Designing a minibinder against a Leptospira phosphodiesterase

The target is a glycerophosphoryl diester phosphodiesterase family protein from Leptospira interrogans.

Target sequence: MKTSALFSLTYFQGAMMKLGFGNGTRQDALQKTLEVKADIISPYFLYVTKEFVQKIHSHKISVIPWTVNDVEDMKKLIDAGIDGIISDYPDRLAHIIKN

Starting minibinder: RRETLVPVAYFYRRNGPTPYIATAERDDDGRVRLRLEADGRTRYYPLDENGEFDVPPDLPAPIQVAIETVRRRLAAQ

All structures and binding outcomes here are computed predictions, and none has been measured.

Does V8A/Y10R/R26P/P57D undermine the starting design? Yes, predicted binding falls. The mutations alter the binder's first strand (8 and 10), second strand (26) and a loop (57). Neither design settles reliably on the target, so contacts cannot explain the difference, and the starting sequence stays.

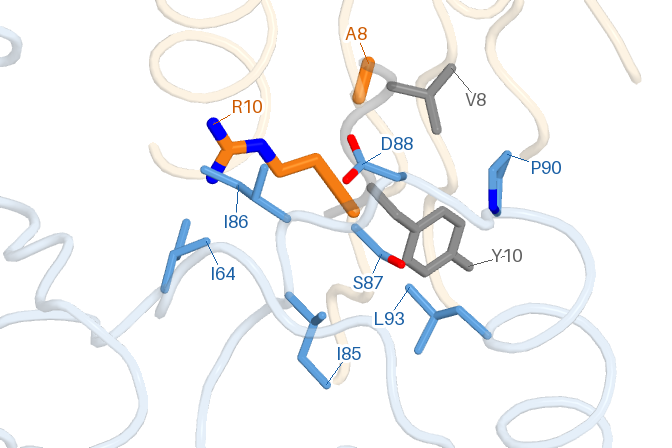
Y10R and V8A near target Ile86, Ser87 and Asp88, with old side chains gray, new ones orange and target residues blue. The close-ups each come from a single predicted structure, whose polar contacts are dashed; the description keeps to bonds found in a majority of the models.

Is P17N/P19L/A61Q/Q64N expected to keep, gain or lose binding? It is likely to gain, and becomes the best design so far. A defined binding position emerges. In the binder's loops, Leu19 lies against target Leu93, Ala94 and Ile97, Asn17 meets target Ile97, and Gln61 meets target Ile40. Binder Asn64, in the helix, makes no lasting contact. Leucine suits that hydrophobic patch, although no single mutation can take the credit.

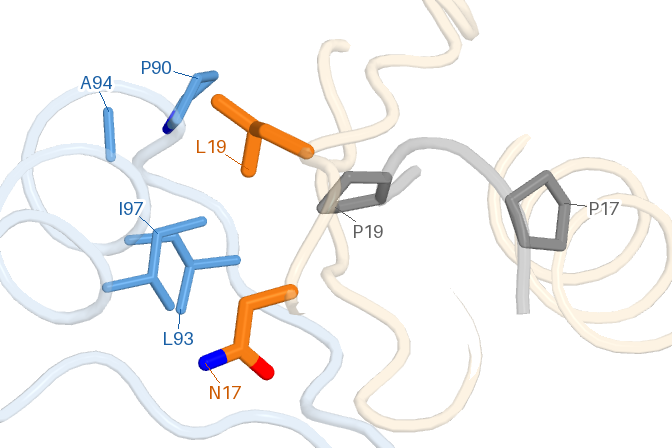
P19L and P17N beside target Leu93, Ala94 and Ile97.

Is A9S/F11Y a gain, a loss or neutral? A predicted loss, so it is dropped. In the binder's first strand, Ala9 makes a backbone hydrogen bond to target Ser87 and touches target Pro90, while Phe11 rests against target Gly84, Ile85, Leu93 and Ile97. The variant has no dependable placement. Each mutation adds a hydroxyl to largely nonpolar surroundings, which may be costly, but their effects cannot be separated.

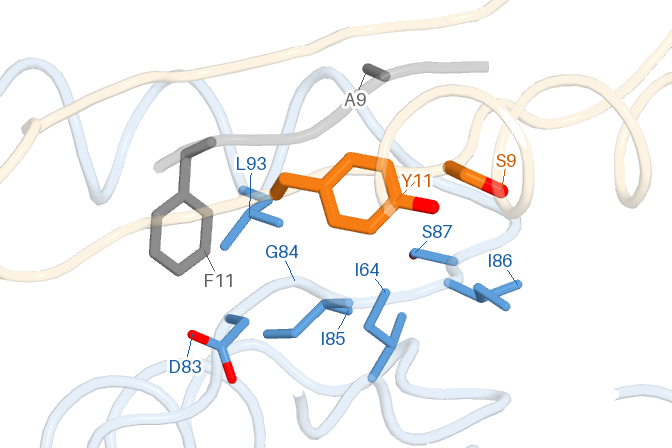
F11Y and A9S with target Gly84, Ile85, Ser87 and Leu93.

Would A9L enhance affinity, reduce it or leave it alone? It sharply reduces predicted affinity and is discarded. The model can no longer place the binder with confidence. Leucine is nonpolar like alanine, so size is the likely problem: the strand probably needs a small side chain beside target Pro90 to come within hydrogen-bonding reach of target Ser87.

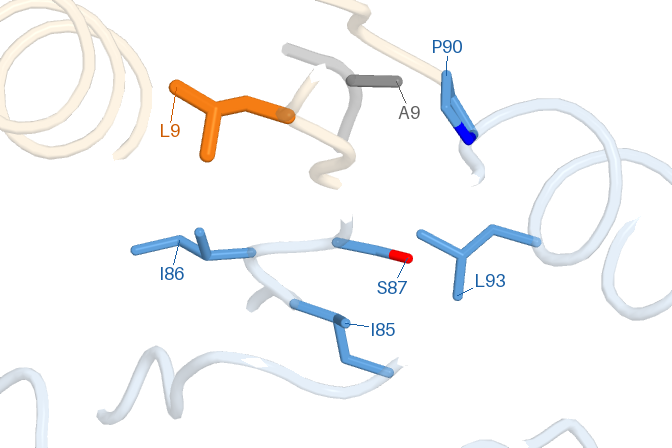
A9L near target Ser87, Pro90 and Leu93.

Does F11R/E68W undercut the best design so far? Yes, predicted binding drops steeply, and neither mutation is kept. The binder's position becomes uncertain. Arg11 puts a charge where the phenyl ring met hydrophobic target Ile85, Leu93 and Ile97, a plausible cause. Bulky Trp68 could also contribute, though the helix glutamate it replaces had no consistent target contact.

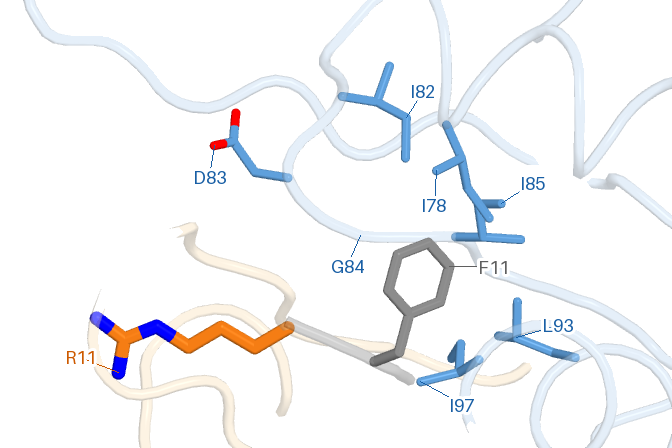
F11R among target Ile85, Leu93 and Ile97.

Should we expect A9Y/F11L/P62I/R72K to keep, gain or lose binding? It is likely to lose, and is set aside. Again no reliable complex forms. Binder Pro62, in a loop, only grazed target Ile40 and Ile64, and helix residue Arg72 grazed target Ser8. The strand mutations are stronger suspects, since they crowd position 9 and remove the aromatic ring at 11.

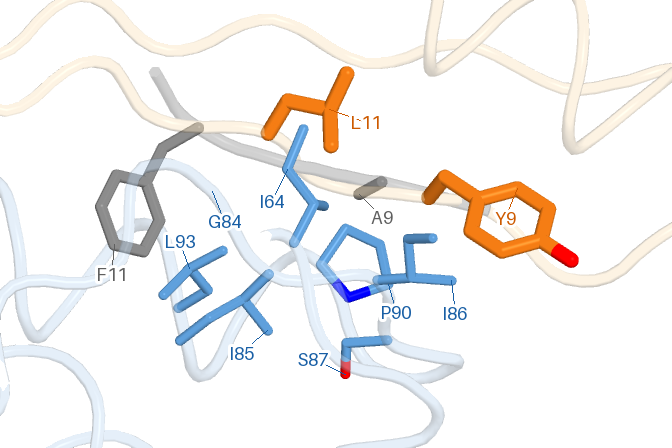
F11L and A9Y with target Ile85, Ser87, Pro90 and Leu93.

Does I21T count as a gain, a loss or neutral? A large predicted gain, and it is carried forward. Ile21, in the binder's second strand, leaned on target Pro90, whereas Thr21 has no persistent target contact. Binder Pro7 now meets that proline, and binder Gln61 touches target Ile41 and hydrogen-bonds to the backbone of target Ser42, although binder Leu19 leaves target Ala94. The smaller side chain may let the binder seat itself better.

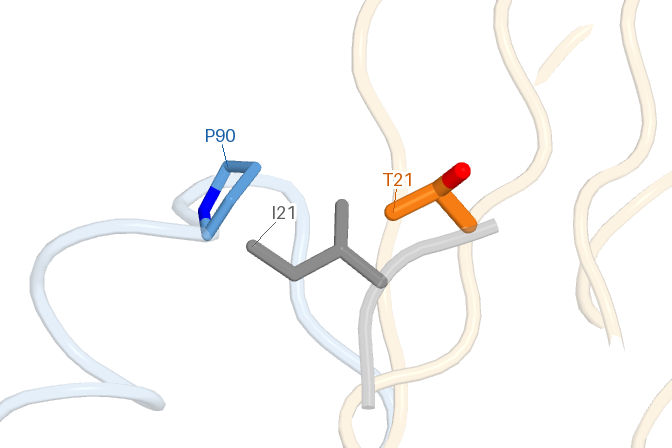
I21T beside target Pro90.

Is V55A affinity-enhancing, affinity-reducing or neutral? It is predicted to be strongly affinity-reducing, so valine stays. This binder loop residue has no regular contact with the target, yet shortening it leaves the complex ill-defined. Contacts do not explain this; valine may support the binder's own fold.

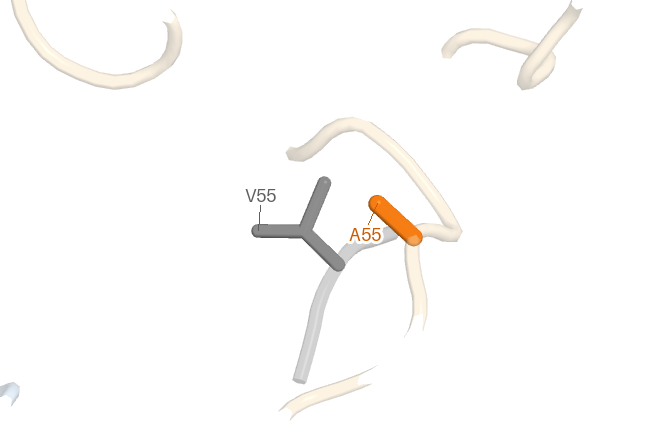
V55A, with no target residue close enough to be drawn.

Does T69I/V70L undermine the best design so far? No, it improves predicted binding and takes over as the best. Both positions lie in the binder's helix. Thr69 brushed target Thr67 and Asp88; Ile69 brushes target Trp66, Thr67 and Ile86, mostly nonpolar neighbours that may suit it. Position 70 stays off the interface. The binder shifts, bringing its Val6 against target Asp88 and its Leu19 against target Pro90, while its Gln61 lets go of target Ile41 and Ser42. The gain belongs to the pair.

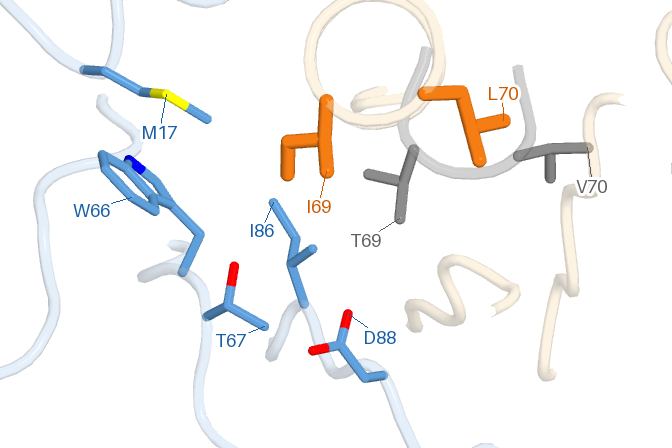
T69I and V70L with target Trp66, Thr67, Ile86 and Asp88.

Will V55L/Q61Y keep, gain or lose binding? It is likely to lose a great deal, and is rejected. Binder Gln61 only skimmed target Thr3, Ser4 and Ile40. Tyr61 lies against target Lys2 and Ile40 and hydrogen-bonds to the Lys2 backbone, while binder Leu55, like valine, stays off the interface. Added contacts do not guarantee a better prediction, and here they leave the loss unexplained.

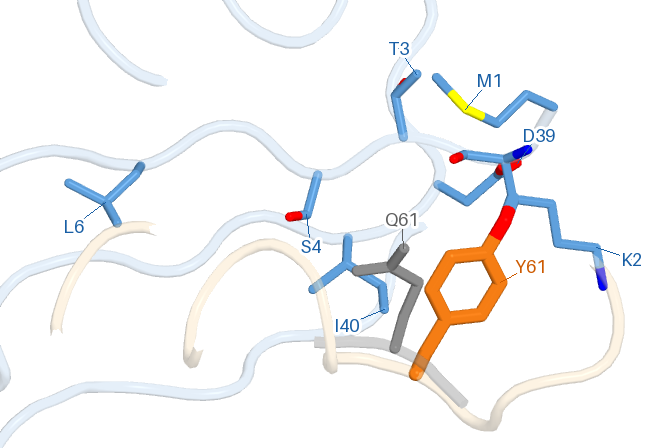
Q61Y near target Lys2, Thr3, Ser4 and Ile40.

What about N64E: gain, loss or neutral? A large predicted loss, so asparagine stays. In the binder's helix, Asn64 lightly touched target Ser4 and Ser8. Glu64 holds no such contact, and nearby binder Pro62 loses target Ile86. The longer, charged side chain may disturb how this end of the helix sits.

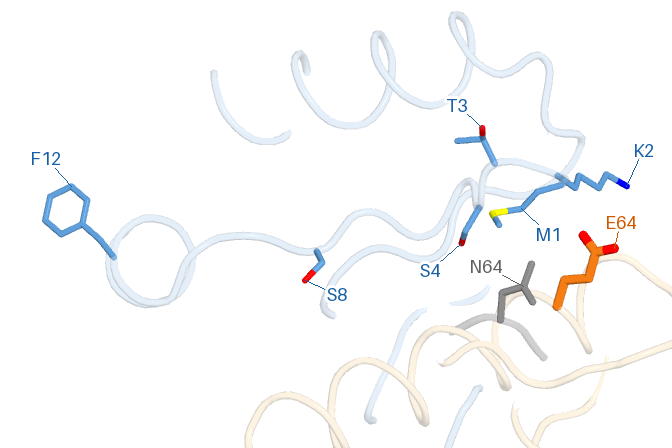
N64E near target Ser4 and Ser8.

Does L59H/P62T enhance affinity, reduce it or make no difference? It greatly reduces modelled affinity and is not kept. Binder Pro62 nestled against target Ile64 and Ile86, but Thr62 keeps only Ile64, and binder Gln61 picks up target Lys2. A rigid, nonpolar proline probably fits the isoleucines better. Binder loop position 59 makes no lasting contact with either side chain, though histidine could affect the fold.

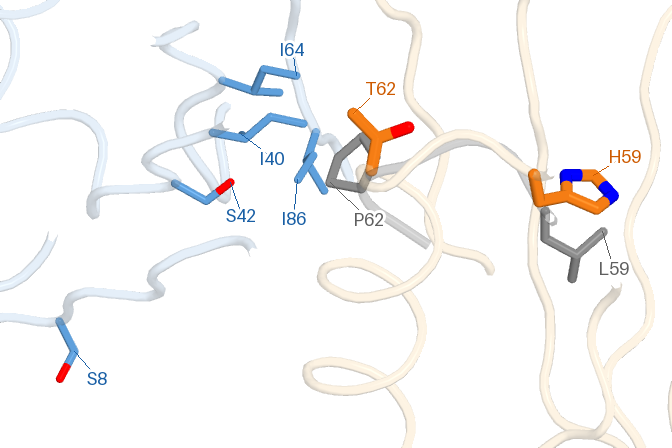
P62T and L59H with target Ile40, Ile64 and Ile86.

Does P7L/Y12I/Q61F/R72Q erode what the best design so far does well? Yes, predicted binding falls heavily, and the mutations are dropped. Binder Tyr12, in the first strand, lay against target Ile40, Ser62, Ile64 and Asp83 and hydrogen-bonded to that serine. Ile12 reaches only Ile64, making it a likely contributor. Binder Leu7 still meets target Pro90, Phe61 meets target Ile40, and position 72 stays clear. Binder Val6 and Leu19 also lose target Asp88 and Ile97, respectively.

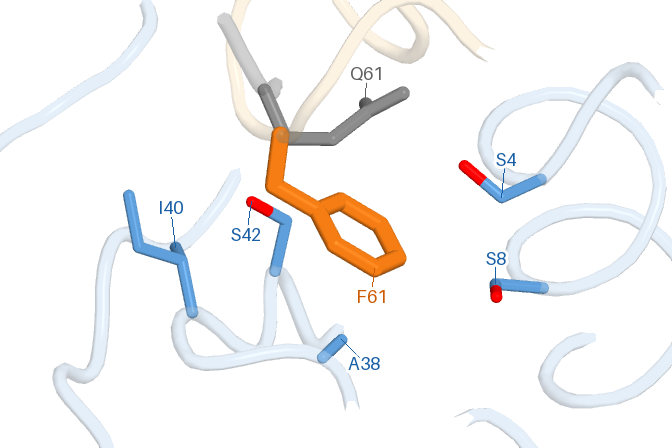
Q61F near target Ile40 and Ser42, with the old binder laid onto the new pose.

Is F11Y/L59A/P62D/R71H likely to keep, gain or lose binding? It is expected to lose substantially, and is discarded. Binder Tyr11 preserves phenylalanine's contacts, including a backbone hydrogen bond to target Ile85, so the hydroxyl can be accommodated. Binder Asp62, however, abandons target Ile64 and Ile86 and merely grazes Ile40, perhaps because its charge suits them poorly. Binder positions 59 and 71 remain off the interface. The binder shifts, and its Val6, Pro7 and Leu19 lose target Asp88, Pro90 and Ile97, respectively.

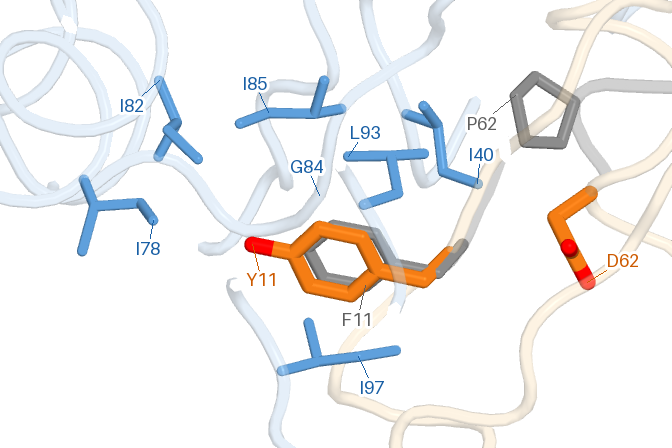
F11Y and P62D with target Ile40, Ile85, Leu93 and Ile97.

Would you call Y12H/Q61Y a gain, a loss or neutral? A large predicted loss, so neither is adopted. Binder His12 retains target Ile40, Ile64 and Asp83 but loses target Ser62 and its hydrogen bond, possibly for lack of reach. Binder Tyr61 rests on target Ser42. As the complex shifts, binder Pro62 trades target Ile64 and Ile86 for Ile40, and binder Leu19 leaves target Pro90. Either mutation could be responsible.

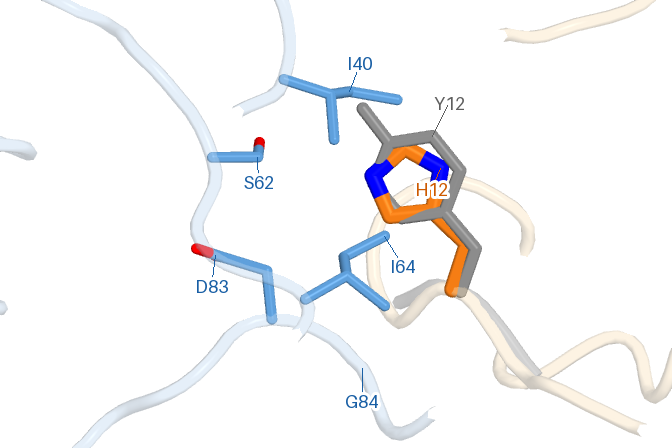
Y12H with target Ile40, Ser62, Ile64 and Asp83.

Is A9M/E68R affinity-enhancing, affinity-reducing or neutral? It is strongly affinity-reducing in the prediction, and is not retained. No trustworthy binding position remains. Binder Glu68 only brushed target Tyr11, though reversing its charge may matter. Methionine's bulk, where binder Ala9 met target Ser87 and Pro90, fits the crowding inferred for leucine.

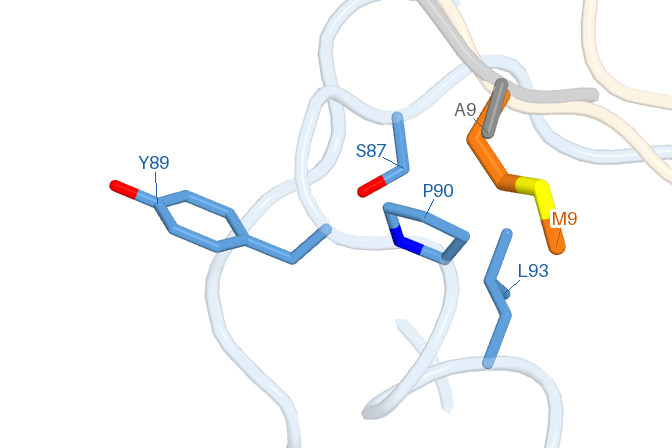
A9M near target Ser87, Pro90 and Leu93.

The best design overall carries P17N/P19L/I21T/A61Q/Q64N/T69I/V70L. It has a confidently modelled interface and far better predicted binding than the start.

Final minibinder: RRETLVPVAYFYRRNGNTLYTATAERDDDGRVRLRLEADGRTRYYPLDENGEFDVPPDLPQPINVAIEILRRRLAAQ

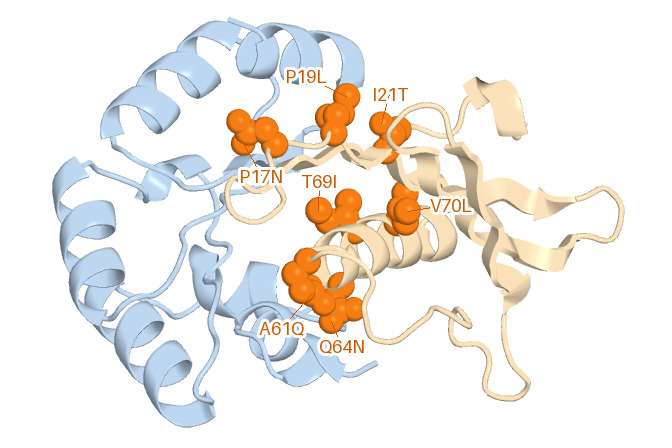
The final complex, with the target pale blue, the binder pale orange and side chains that differ from the start as orange spheres.

The predictions favor a binder that lays a strand along the target's, with backbone hydrogen bonds from binder Ala9, Phe11 and Arg13 to target Ser87, Ile85 and Asp83. Position 9 should be small, 11 is best served by a hydrophobic ring, and tyrosine at 12 reaches target Ser62.

Around that strand, they favor nonpolar cover: binder Pro7 on target Pro90, Leu19 across target Pro90, Leu93, Ala94 and Ile97, and Tyr10, Pro62 and Val65 around target Ile86. Binder Arg73 adds a salt bridge to target Asp88. At the margins, the preferred binder residues are Thr21, Val55, Asn64 and Ile69 together with Leu70.

The clearest things to avoid in the binder are bulk at 9, alanine at 55 and glutamate at 64. Charge at 11, polar replacements at 62, shorter side chains at 12 and aromatic rings at 61 also accompany predicted losses, though only in combination with other mutations.